Substitutions at the Interface between a Nanobody and an Alphaproteobacterial Solute-Binding Protein

The target was a solute-binding protein family 3/N-terminal domain-containing protein from Alphaproteobacteria, and the binder was a nanobody of 113 residues. The site posed a mixed chemical problem. Greasy residues such as Phe23, Leu41, Trp58, Leu60 and Val134 lay close to the charged residues Glu20, Glu22 and Arg47, so a binder had to cover nonpolar surface without leaving charges unpaired. The structures were modelled, and the outcomes below come from computed interface predictions, not from measured affinities. Each round started from the best design so far, and its substitutions were kept only if the prediction improved. Residues are numbered sequentially along each chain, not by an antibody scheme.

Target sequence: MEIARHLLPNLGVPSIQFIETEFSELLDGLTDGRWAMTTGLFITEARRERVDFSRPIWELPDGLLIRSETAADIHGYTSLAQSPTRRLGIIQDQVQHQTARRLGVPNDRISLFNTYEAAAHAVRAGTIDAYASVALAHRGHLALNPDPYLTVVEVPSTEKPPERGGFAFAKTDASLRQAVDTALTAFVNTPPHHALAARFGFSLPA

Starting nanobody: DVQLQASGGGSVQAGGSLRLSCVASQNILLFDFMGWYRQVPGSQRERVALISLFITQVAGSVEGRFTISRDNAKNSIYLQMNNLKPEDSAVYYCRASDDDGYWGQGTQVTVSS

Structure prediction before any mutation:
Amino acid sequence: MEIARHLLPNLGVPSIQFIETEFSELLDGLTDGRWAMTTGLFITEARRERVDFSRPIWELPDGLLIRSETAADIHGYTSLAQSPTRRLGIIQDQVQHQTARRLGVPNDRISLFNTYEAAAHAVRAGTIDAYASVALAHRGHLALNPDPYLTVVEVPSTEKPPERGGFAFAKTDASLRQAVDTALTAFVNTPPHHALAARFGFSLPA
Amino acid sequence: DVQLQASGGGSVQAGGSLRLSCVASQNILLFDFMGWYRQVPGSQRERVALISLFITQVAGSVEGRFTISRDNAKNSIYLQMNNLKPEDSAVYYCRASDDDGYWGQGTQVTVSS
């Protein structure tokens, strides 16, 4: 909880539930008053029915692994859909397939793969032009397997809103949530925040 | 419809090491948590290790001996188990959690004296 460690000394928050329990208990503990705040969780509409969230503290956008030479031409799913020839790789049964189809990438220009390595190899070899996954996964791969001929393009939020995470609070505890939001507003996009995002590989919220 | 496949169990002498693997059918970055649990016959499953985007934890009973890690590209988490003891013998399960909980099939670890 590095973001929390930067914020909480200034707020005087007495209790935080770090991950010491099962997920099923995290939200119950907020509504029961067993703890005041959780660790960062994905923000979903279903969860918002039970709890409130801070402003987002991290994002997980989709990313395209591409050959570096094509970076001027490939900007997201839409640029692939609008191209008459560009091909997209996706791991079978992953959500990026549905997203690509919704954004207009033709099925006959989508190749399905069983492994990351096979898809990344296909980009490198030129048999596909882009491999869609979560951008963090691509960055992790290139950190362990540097290749100057490959790069990652983040999918714009206008094409696909990224998954977002935030701290969770009881709906009855709006004053704590608002205090945390104020502290987060002062922290977000600062050099310390950028350093944490780079260290853990997540994207920064706007 | 999430599938988790655990592997890497087996039999070792006390003091030995094993590495468990769990491959997910979904991108592991999209779960709030993943982890390893173990169960001996007649007992409840106990959490051994947990990993999220920012945090790793292991149970106190295995601290210093077990390490959880992940490879986001391979959609996999791992449990490195060092200095194994007979009391570590159990069926080990991987789990992925969001609003739902998903379980892998277990892999047997047997540590002999």

1. The first round combined N27L + L30I in CDR1 with D98W in CDR3. Together they were predicted to be strongly harmful, so the starting design was retained. Asn27 had hydrogen-bonded to the target's Ser133 and packed against Val134, Leu30 had rested on Val134 and Glu163, and Asp98 had made only slight contact with Phe23 and Arg47. The variant's pose was too uncertain for its new contacts to be read. Leucine cannot replace the side-chain hydrogen bond of Asn27, which may have contributed.

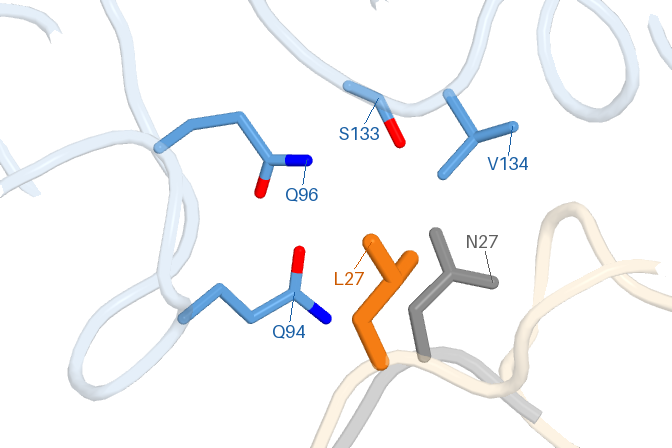
N27L, with the old side chain in gray, the new one in orange and the target's Gln94, Gln96, Ser133 and Val134 in blue; the variant is laid onto the earlier design's pose. Here and below, any dashes link polar atoms that lie close in one sampled model; the description keeps to bonds found in a majority of the models.

2. Round 2 joined F54M + I55F in CDR2 to D98N in CDR3. This was a predicted gain, and all three substitutions were carried forward. Met54 kept the contacts of Phe54 with the target's Trp58 and Phe202 but exchanged Phe200 for Ile3. Phe55 stayed on Met1 and added Thr39, while Asn98 touched the target as lightly as Asp98 had. The unchanged Leu53 also reached Phe202. The larger aromatic side chain at 55 probably covered more surface, although the round does not isolate its effect.

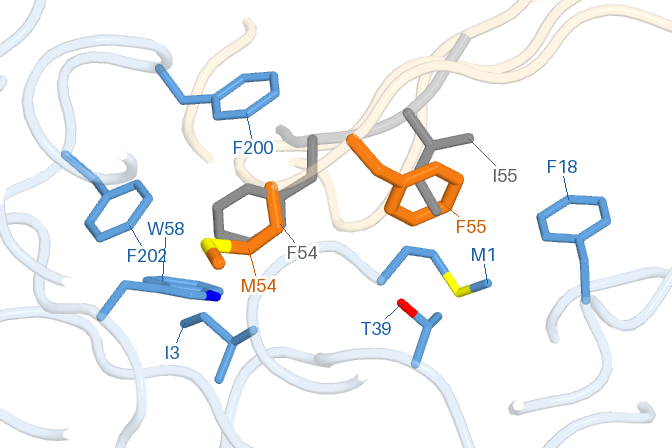
F54M and I55F beside the target's Met1, Ile3, Phe18, Thr39, Trp58, Phe200 and Phe202.

3. The next round paired L29K + F31L, both in CDR1. It was computed to be highly unfavorable, and the round 2 design remained the best. Leu29 had packed on the target's Val134, Leu136 and Ala137; Lys29 instead formed a salt bridge with Glu163. Residue 31 grazed Phe42 before and after. Elsewhere, Phe33 lost Leu26, and both Leu53 and Met54 lost Phe202. The new ion pair apparently did not repay the loss of nonpolar packing.

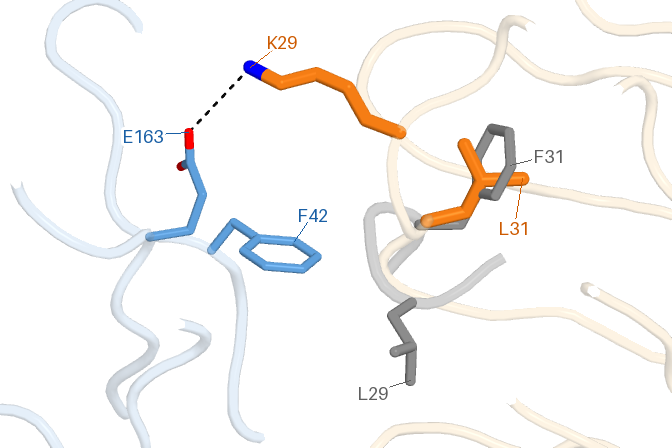
L29K and F31L near the target's Phe42 and Glu163, with the old binder laid onto the new pose.

4. Round 4 brought together D32L in CDR1 and L53T + F55E in CDR2. A large predicted loss followed, and nothing was kept. Asp32 had formed a salt bridge with the target's Arg47, hydrogen-bonded to the backbone of Phe42 and packed on Phe23, Leu41 and Phe42. Leu53 had covered Trp58, Leu60 and Phe202, and Phe55 had covered Met1 and Thr39. No reliable new pose was available. Leucine has no charge to pair with Arg47, a likely part of the cost.

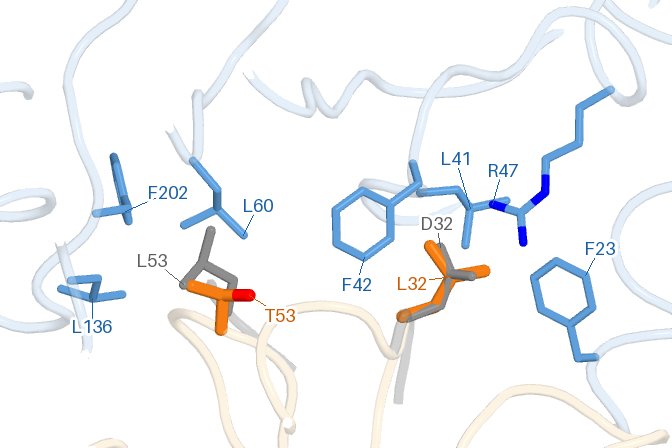
D32L and L53T with the target's Phe23, Leu41, Phe42, Arg47, Leu60, Leu136 and Phe202; the variant is laid onto the earlier design's pose.

5. D32Y, F55H and R95K, one in each CDR, made up round 5. The combination was predicted to weaken binding greatly, leaving the best design so far unchanged. Besides the contacts of Asp32 and Phe55 described above, it altered Arg95, which had formed a salt bridge with the target's Glu22. The model did not place the variant with confidence. Lysine preserves the positive charge at 95, whereas tyrosine removes the negative charge at 32, so the latter change may have mattered more.

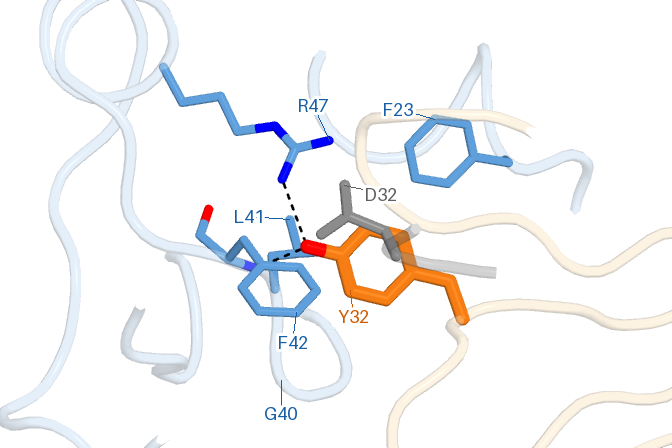
D32Y with the target's Phe23, Gly40, Leu41, Phe42 and Arg47.

6. In round 6, L29I + F31N + D32Q changed three CDR1 positions. They were computed to be very unfavorable as a set, and the round 2 design stood. The substitutions affected the packing of Leu29 on the target's Val134, Leu136 and Ala137, the light touch of Phe31 on Phe42, and the contacts of Asp32 with Arg47 and its neighbors. The new arrangement could not be resolved. Glutamine is polar but neutral, so it cannot maintain the salt bridge.

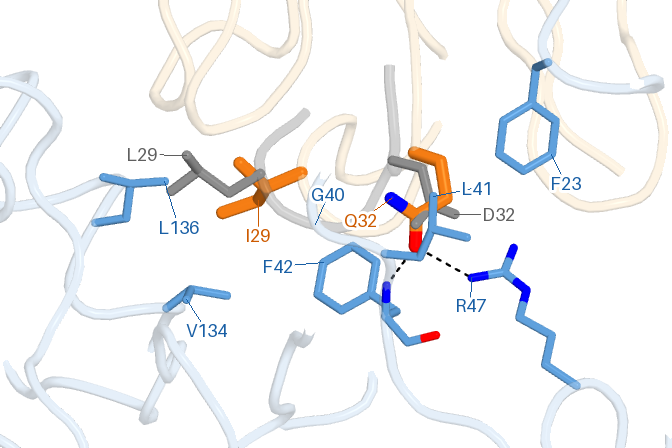
L29I and D32Q with the target's Phe23, Gly40, Leu41, Phe42, Arg47, Val134 and Leu136.

7. Round 7 consisted of L30F in CDR1, L53K in CDR2 and R95K in CDR3. Its prediction was a severe loss, and the previous best was kept. Leu30 had packed on the target's Val134, Leu53 on Trp58, Leu60 and Phe202, and Arg95 had paired with Glu22. The replacement contacts remained unknown because the pose was uncertain. A charged lysine is a poor chemical match for the nonpolar surface facing position 53, which offers one plausible reason.

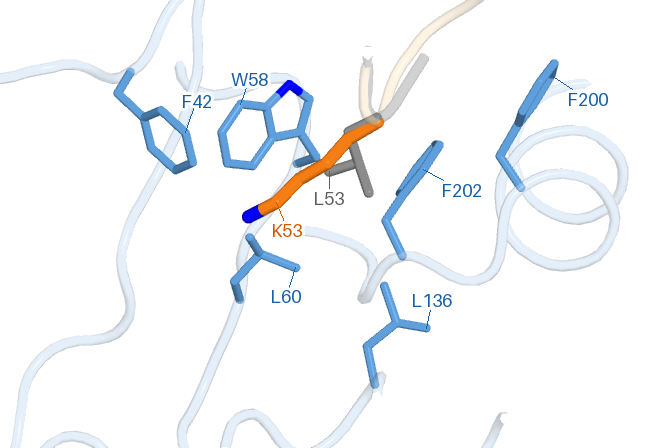
L53K near the target's Phe42, Trp58, Leu60, Leu136, Phe200 and Phe202, with the variant laid onto the earlier design's pose.

8. L50V + F55Y in CDR2 accompanied R95F in CDR3 in round 8. The set was predicted to be harmful, though less severely than that of round 7, and was not retained. Residue 50 had no steady target contact in either form. Tyr55 held the target's Met1 and Thr39 only loosely, and Phe95 made no lasting contact. The binder's Arg47 gained salt bridges with the target's Glu20 and Glu22, and Ser97 packed on Phe23. These gains seemingly did not offset the losses, which included the charge pairing of Arg95.

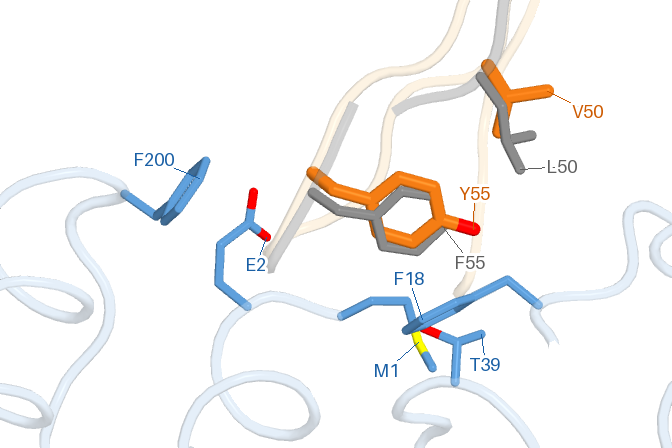
L50V and F55Y beside the target's Met1, Glu2, Phe18, Thr39 and Phe200.

9. Round 9 introduced L53F + F55R in CDR2 and R95Y in CDR3. Binding was predicted to weaken sharply, so the round 2 design was still the reference. The residues replaced were those packing on the target's Trp58, Leu60 and Phe202, on Met1 and Thr39, and pairing with Glu22, respectively. No new contact could be assigned confidently. Tyrosine lacks the positive charge that had matched Glu22, which may explain part of the result.

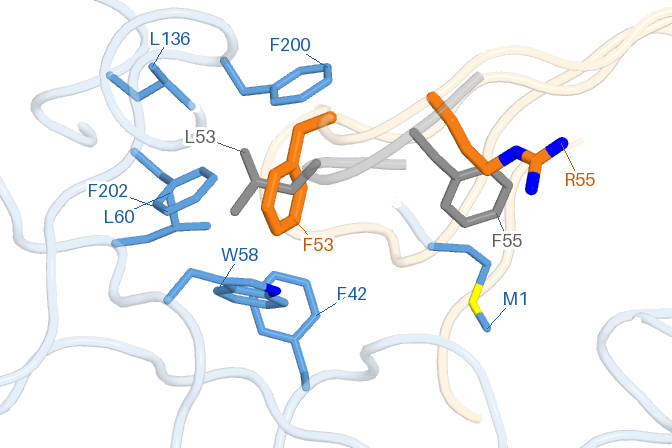
L53F and F55R near the target's Met1, Phe42, Trp58, Leu60, Leu136, Phe200 and Phe202.

10. Three neighboring CDR1 residues changed in round 10: L29Y + L30M + F31M. They were predicted to be helpful together, and this became the best design so far. Tyr29 packed on the target's Leu60 and Val134, Met30 moved from Val134 to Glu163, and Met31 still only brushed Phe42. Asn27 hydrogen-bonded to Gln94, the binder's Arg47 packed on Glu20, and Met54 reached Gly40, while Leu53 and Met54 gave up Phe202. Tyrosine's aromatic ring probably suited the nonpolar surface, but the three effects cannot be separated.

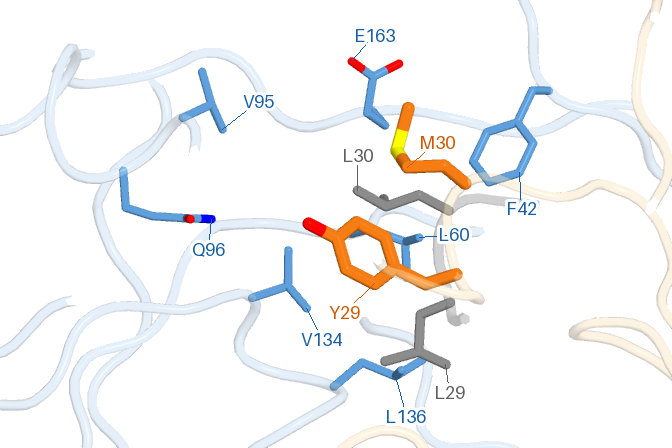
L29Y and L30M with the target's Phe42, Leu60, Val95, Gln96, Val134, Leu136 and Glu163.

11. Round 11 placed D32I beside F33E in CDR1. The pair was computed to be strongly unfavorable, and the round 10 design was retained. Asp32 had kept its salt bridge with the target's Arg47 and its hydrogen bond to the backbone of Phe42. Phe33 had packed on Phe23, Leu26, Thr39 and Leu41. The variant's pose was not dependable. The pair removed a useful negative charge and put another against a largely greasy surface, a plausible source of the loss.

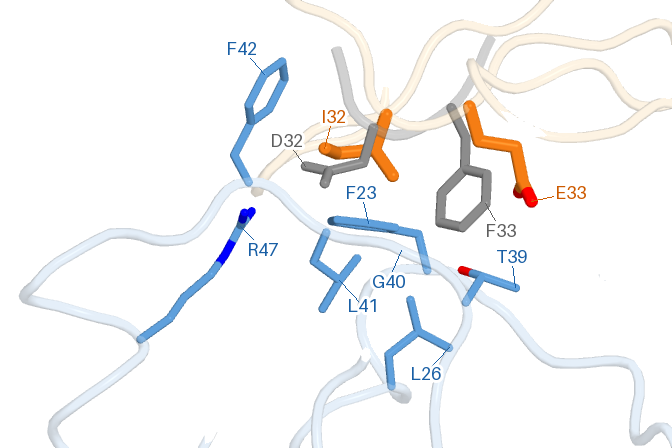
D32I and F33E with the target's Phe23, Leu26, Thr39, Gly40, Leu41, Phe42 and Arg47.

12. M31V + D32M in CDR1 were combined with D99W in CDR3 in round 12. A large loss was predicted, and the design to beat did not change. Met31 had touched the target's Phe42 lightly, whereas Asp32 and Asp99 had both formed salt bridges with Arg47. The new contacts were unclear. Two acidic partners of the same arginine had been replaced by uncharged side chains, which likely contributed.

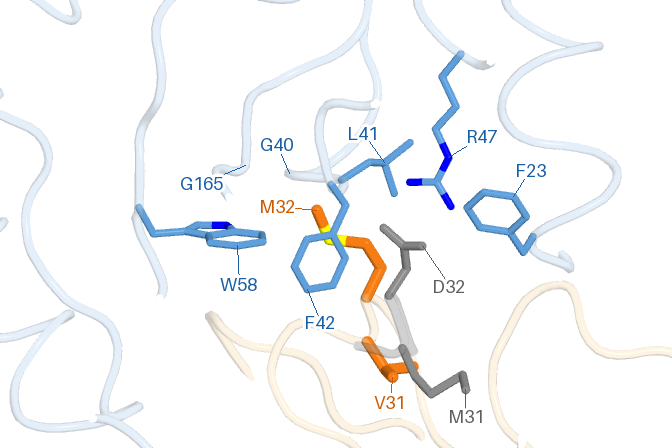
M31V and D32M near the target's Phe23, Gly40, Leu41, Phe42, Arg47, Trp58 and Gly165, with the variant laid onto the earlier design's pose.

13. Round 13 spread F33L, Q57R and N98Q across the three CDRs. The outcome was a predicted loss, and the round 10 design persisted. Leu33 retained the target's Phe23 but lost Leu26, Thr39 and Leu41. Arg57 gained packing and a salt bridge with Glu20, the backbone of Gln98 hydrogen-bonded to the target's Arg47, and the binder's Arg47 paired with Glu22. Ser97 also packed on Phe23, while Met54 lost Gly40 and Phe167, and Ala73 lost His141. The smaller leucine perhaps filled the site at 33 less well, despite the polar gains.

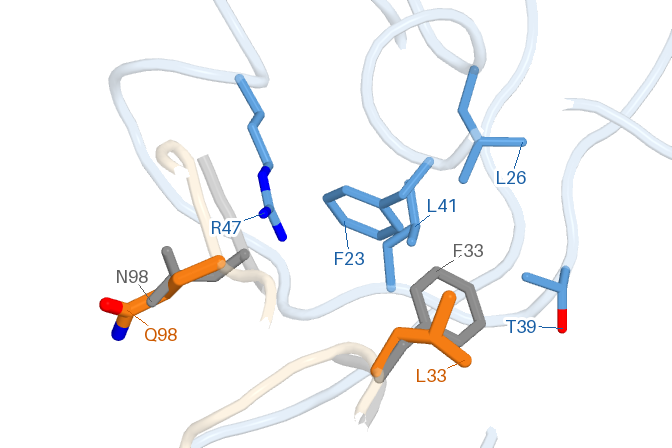
F33L and N98Q with the target's Phe23, Leu26, Thr39, Leu41 and Arg47.

14. Y29H + F33L in CDR1 met F55R in CDR2 in round 14. This set, too, was predicted to be harmful, and none of it was adopted. His29 preserved the contacts with the target's Leu60 and Val134, but Leu33 again held only Phe23, and Arg55 made weak contacts with Met1, Thr39 and Phe200. Met54 gained Phe202 and lost Gly40; Ser97 gained Phe23. Tyr37 lost its hydrogen bond to Glu22, and the binder's Arg47 left Glu20. Reduced nonpolar packing at 33 may again have contributed.

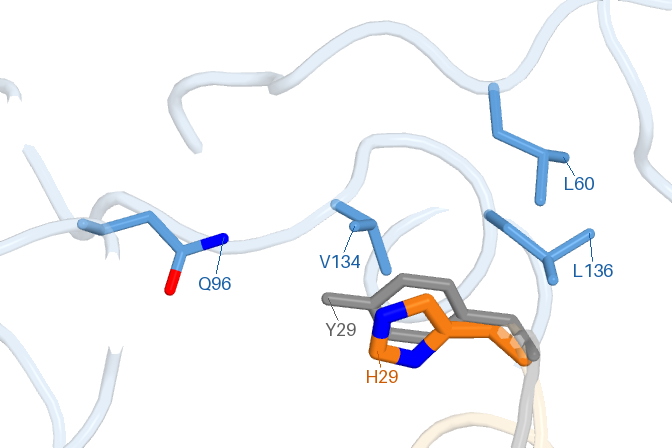
Y29H with the target's Leu60, Gln96, Val134 and Leu136.

15. Round 15 united D32Y in CDR1 with L53F + F55W in CDR2. It was computed to be highly unfavorable, and round 10 still supplied the best design. Tyr32 packed on the target's Phe23, Leu26 and Leu41 but lost the bonds to Arg47 and Phe42. Phe53 held Trp58 and Leu60, gained Leu136 and Phe202, and left Phe42; Trp55 had no steady contact. Met30 gained Phe42 and Gln57 hydrogen-bonded to Glu20, but Asn27 lost Gln94, and Phe33 exchanged Phe23 and Leu26 for Glu22. Extra packing by Tyr32 apparently could not replace the missing charge.

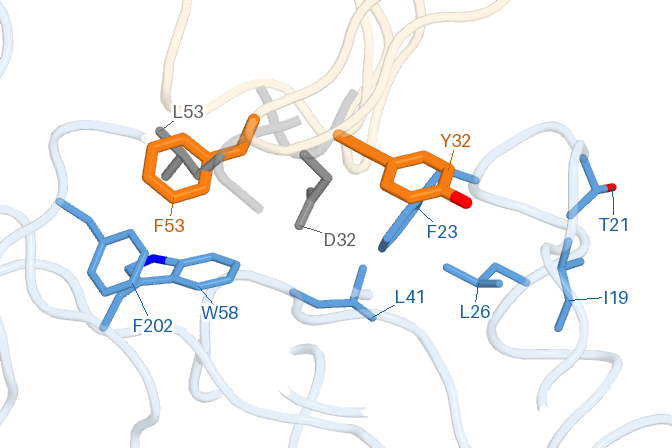
D32Y and L53F with the target's Ile19, Thr21, Phe23, Leu26, Leu41, Trp58 and Phe202.

16. The substitutions in round 16 were L53M in CDR2 and D99E in CDR3. They were predicted to strengthen binding and both were carried forward. Met53 stayed on the target's Trp58 and Leu60, left Phe42 and added Leu136 and Phe202. Glu99 kept the salt bridge with Arg47 and also packed on Phe23; Met54 lost Gly40. Glutamate keeps the negative charge on a longer side chain, which may have allowed both contacts, though the contribution of Met53 cannot be separated.

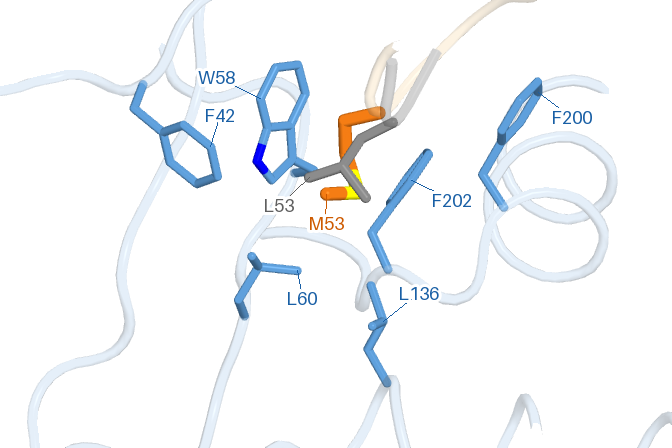
L53M with the target's Phe42, Trp58, Leu60, Leu136, Phe200 and Phe202.

17. F33Y, F55M and S97R, again one per CDR, formed round 17. A loss was predicted, so the round 16 design remained the best. Tyr33 had no steady target contact in place of the broad packing of Phe33. Met55 kept the target's Met1 but exchanged Thr39 for Phe18. Arg97 hydrogen-bonded to the backbone of Thr21 and packed on Glu22 and Phe23. Met30 gained Phe42, while Tyr37 lost its hydrogen bond to Glu22. Tyrosine's added polar hydroxyl may have suited the nonpolar surroundings of residue 33 poorly.

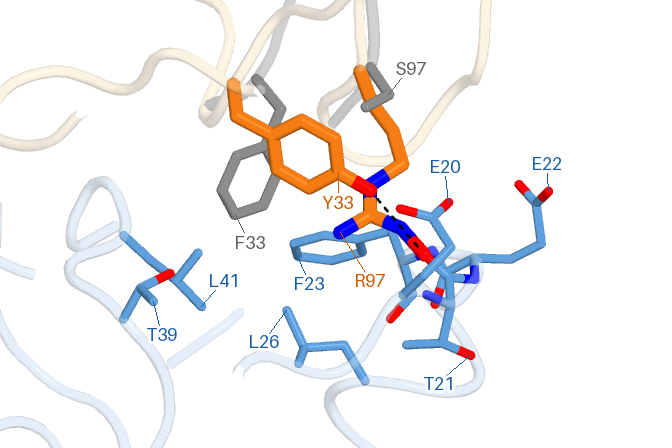
F33Y and S97R with the target's Glu20, Thr21, Glu22, Phe23, Leu26, Thr39 and Leu41.

18. Round 18 coupled T56I in CDR2 with S97D in CDR3. The pair was predicted to weaken binding and was not kept. Ile56 packed on the target's Phe200 just as Thr56 had, and Asp97 packed on Phe23 more firmly than Ser97. Gln57 gained a hydrogen bond to Glu20 and Asn72 gained Ala137, whereas Phe33 lost Leu41, the binder's Arg47 lost Glu20 and Ala73 lost His141. These mixed changes do not clearly explain the result.

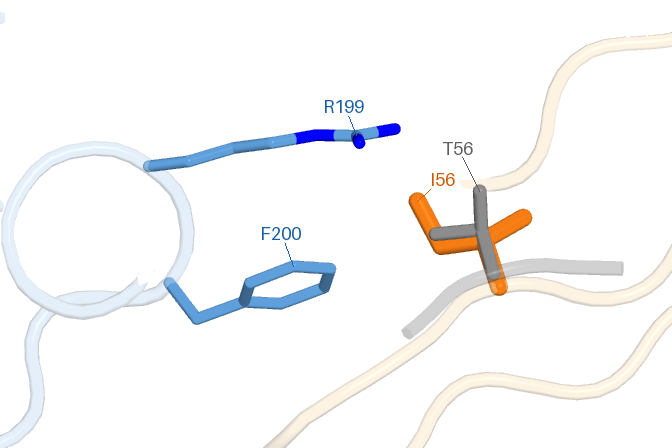
T56I with the target's Arg199 and Phe200.

The best design overall was therefore that of round 16, with a large predicted improvement over the starting nanobody. It combined L29Y + L30M + F31M + L53M + F54M + I55F + D98N + D99E.

Final nanobody: DVQLQASGGGSVQAGGSLRLSCVASQNIYMMDFMGWYRQVPGSQRERVALISMMFTQVAGSVEGRFTISRDNAKNSIYLQMNNLKPEDSAVYYCRASNEDGYWGQGTQVTVSS

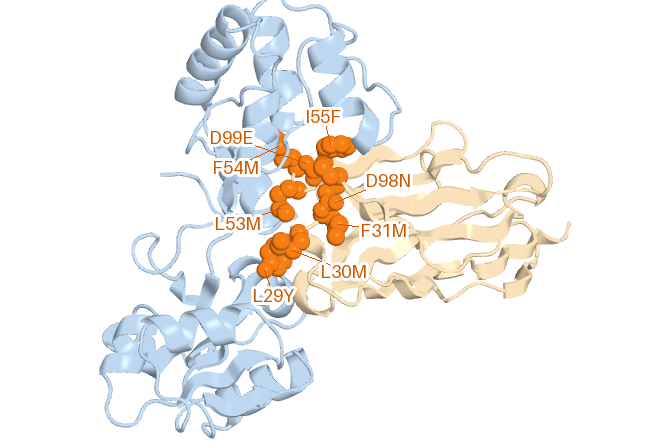
The whole final complex, with the target in pale blue, the binder in pale orange and the side chains that differ from the start shown as orange spheres.

What this target wants from a binder

The predictions favor a binder that joins nonpolar cover to well-placed charge. At position 32, aspartate faces the target's Arg47 and the backbone of Phe42; every uncharged replacement came in a heavily losing round, always with other substitutions. An acid at 99 supports the same arginine, and glutamate arrived there in a gaining round. Arginine at 95 pairs with Glu22. Lysine, phenylalanine and tyrosine there all accompanied losses, so retaining arginine is the cautious choice.

Phenylalanine is favored at 33, where it covers Phe23, Leu26, Thr39 and Leu41; leucine, tyrosine and glutamate all appeared in losing rounds. Phenylalanine also seems best at 55, against Met1 and Thr39, since none of its replacements came with a gain. Methionine is favored at 53, over Trp58, Leu60, Leu136 and Phe202, and is supported at 54, over Ile3, Ile57 and Trp58. Tyrosine at 29 suits Leu60, Val134 and Leu136.

The predictions advise against removing the charge at 32 or placing charged side chains at 29, 33, 53 or 55. A new polar contact elsewhere, such as that of Arg57 with Glu20, did not guarantee a gain. Because every round combined substitutions, these preferences remain inferences about positions, not isolated effects.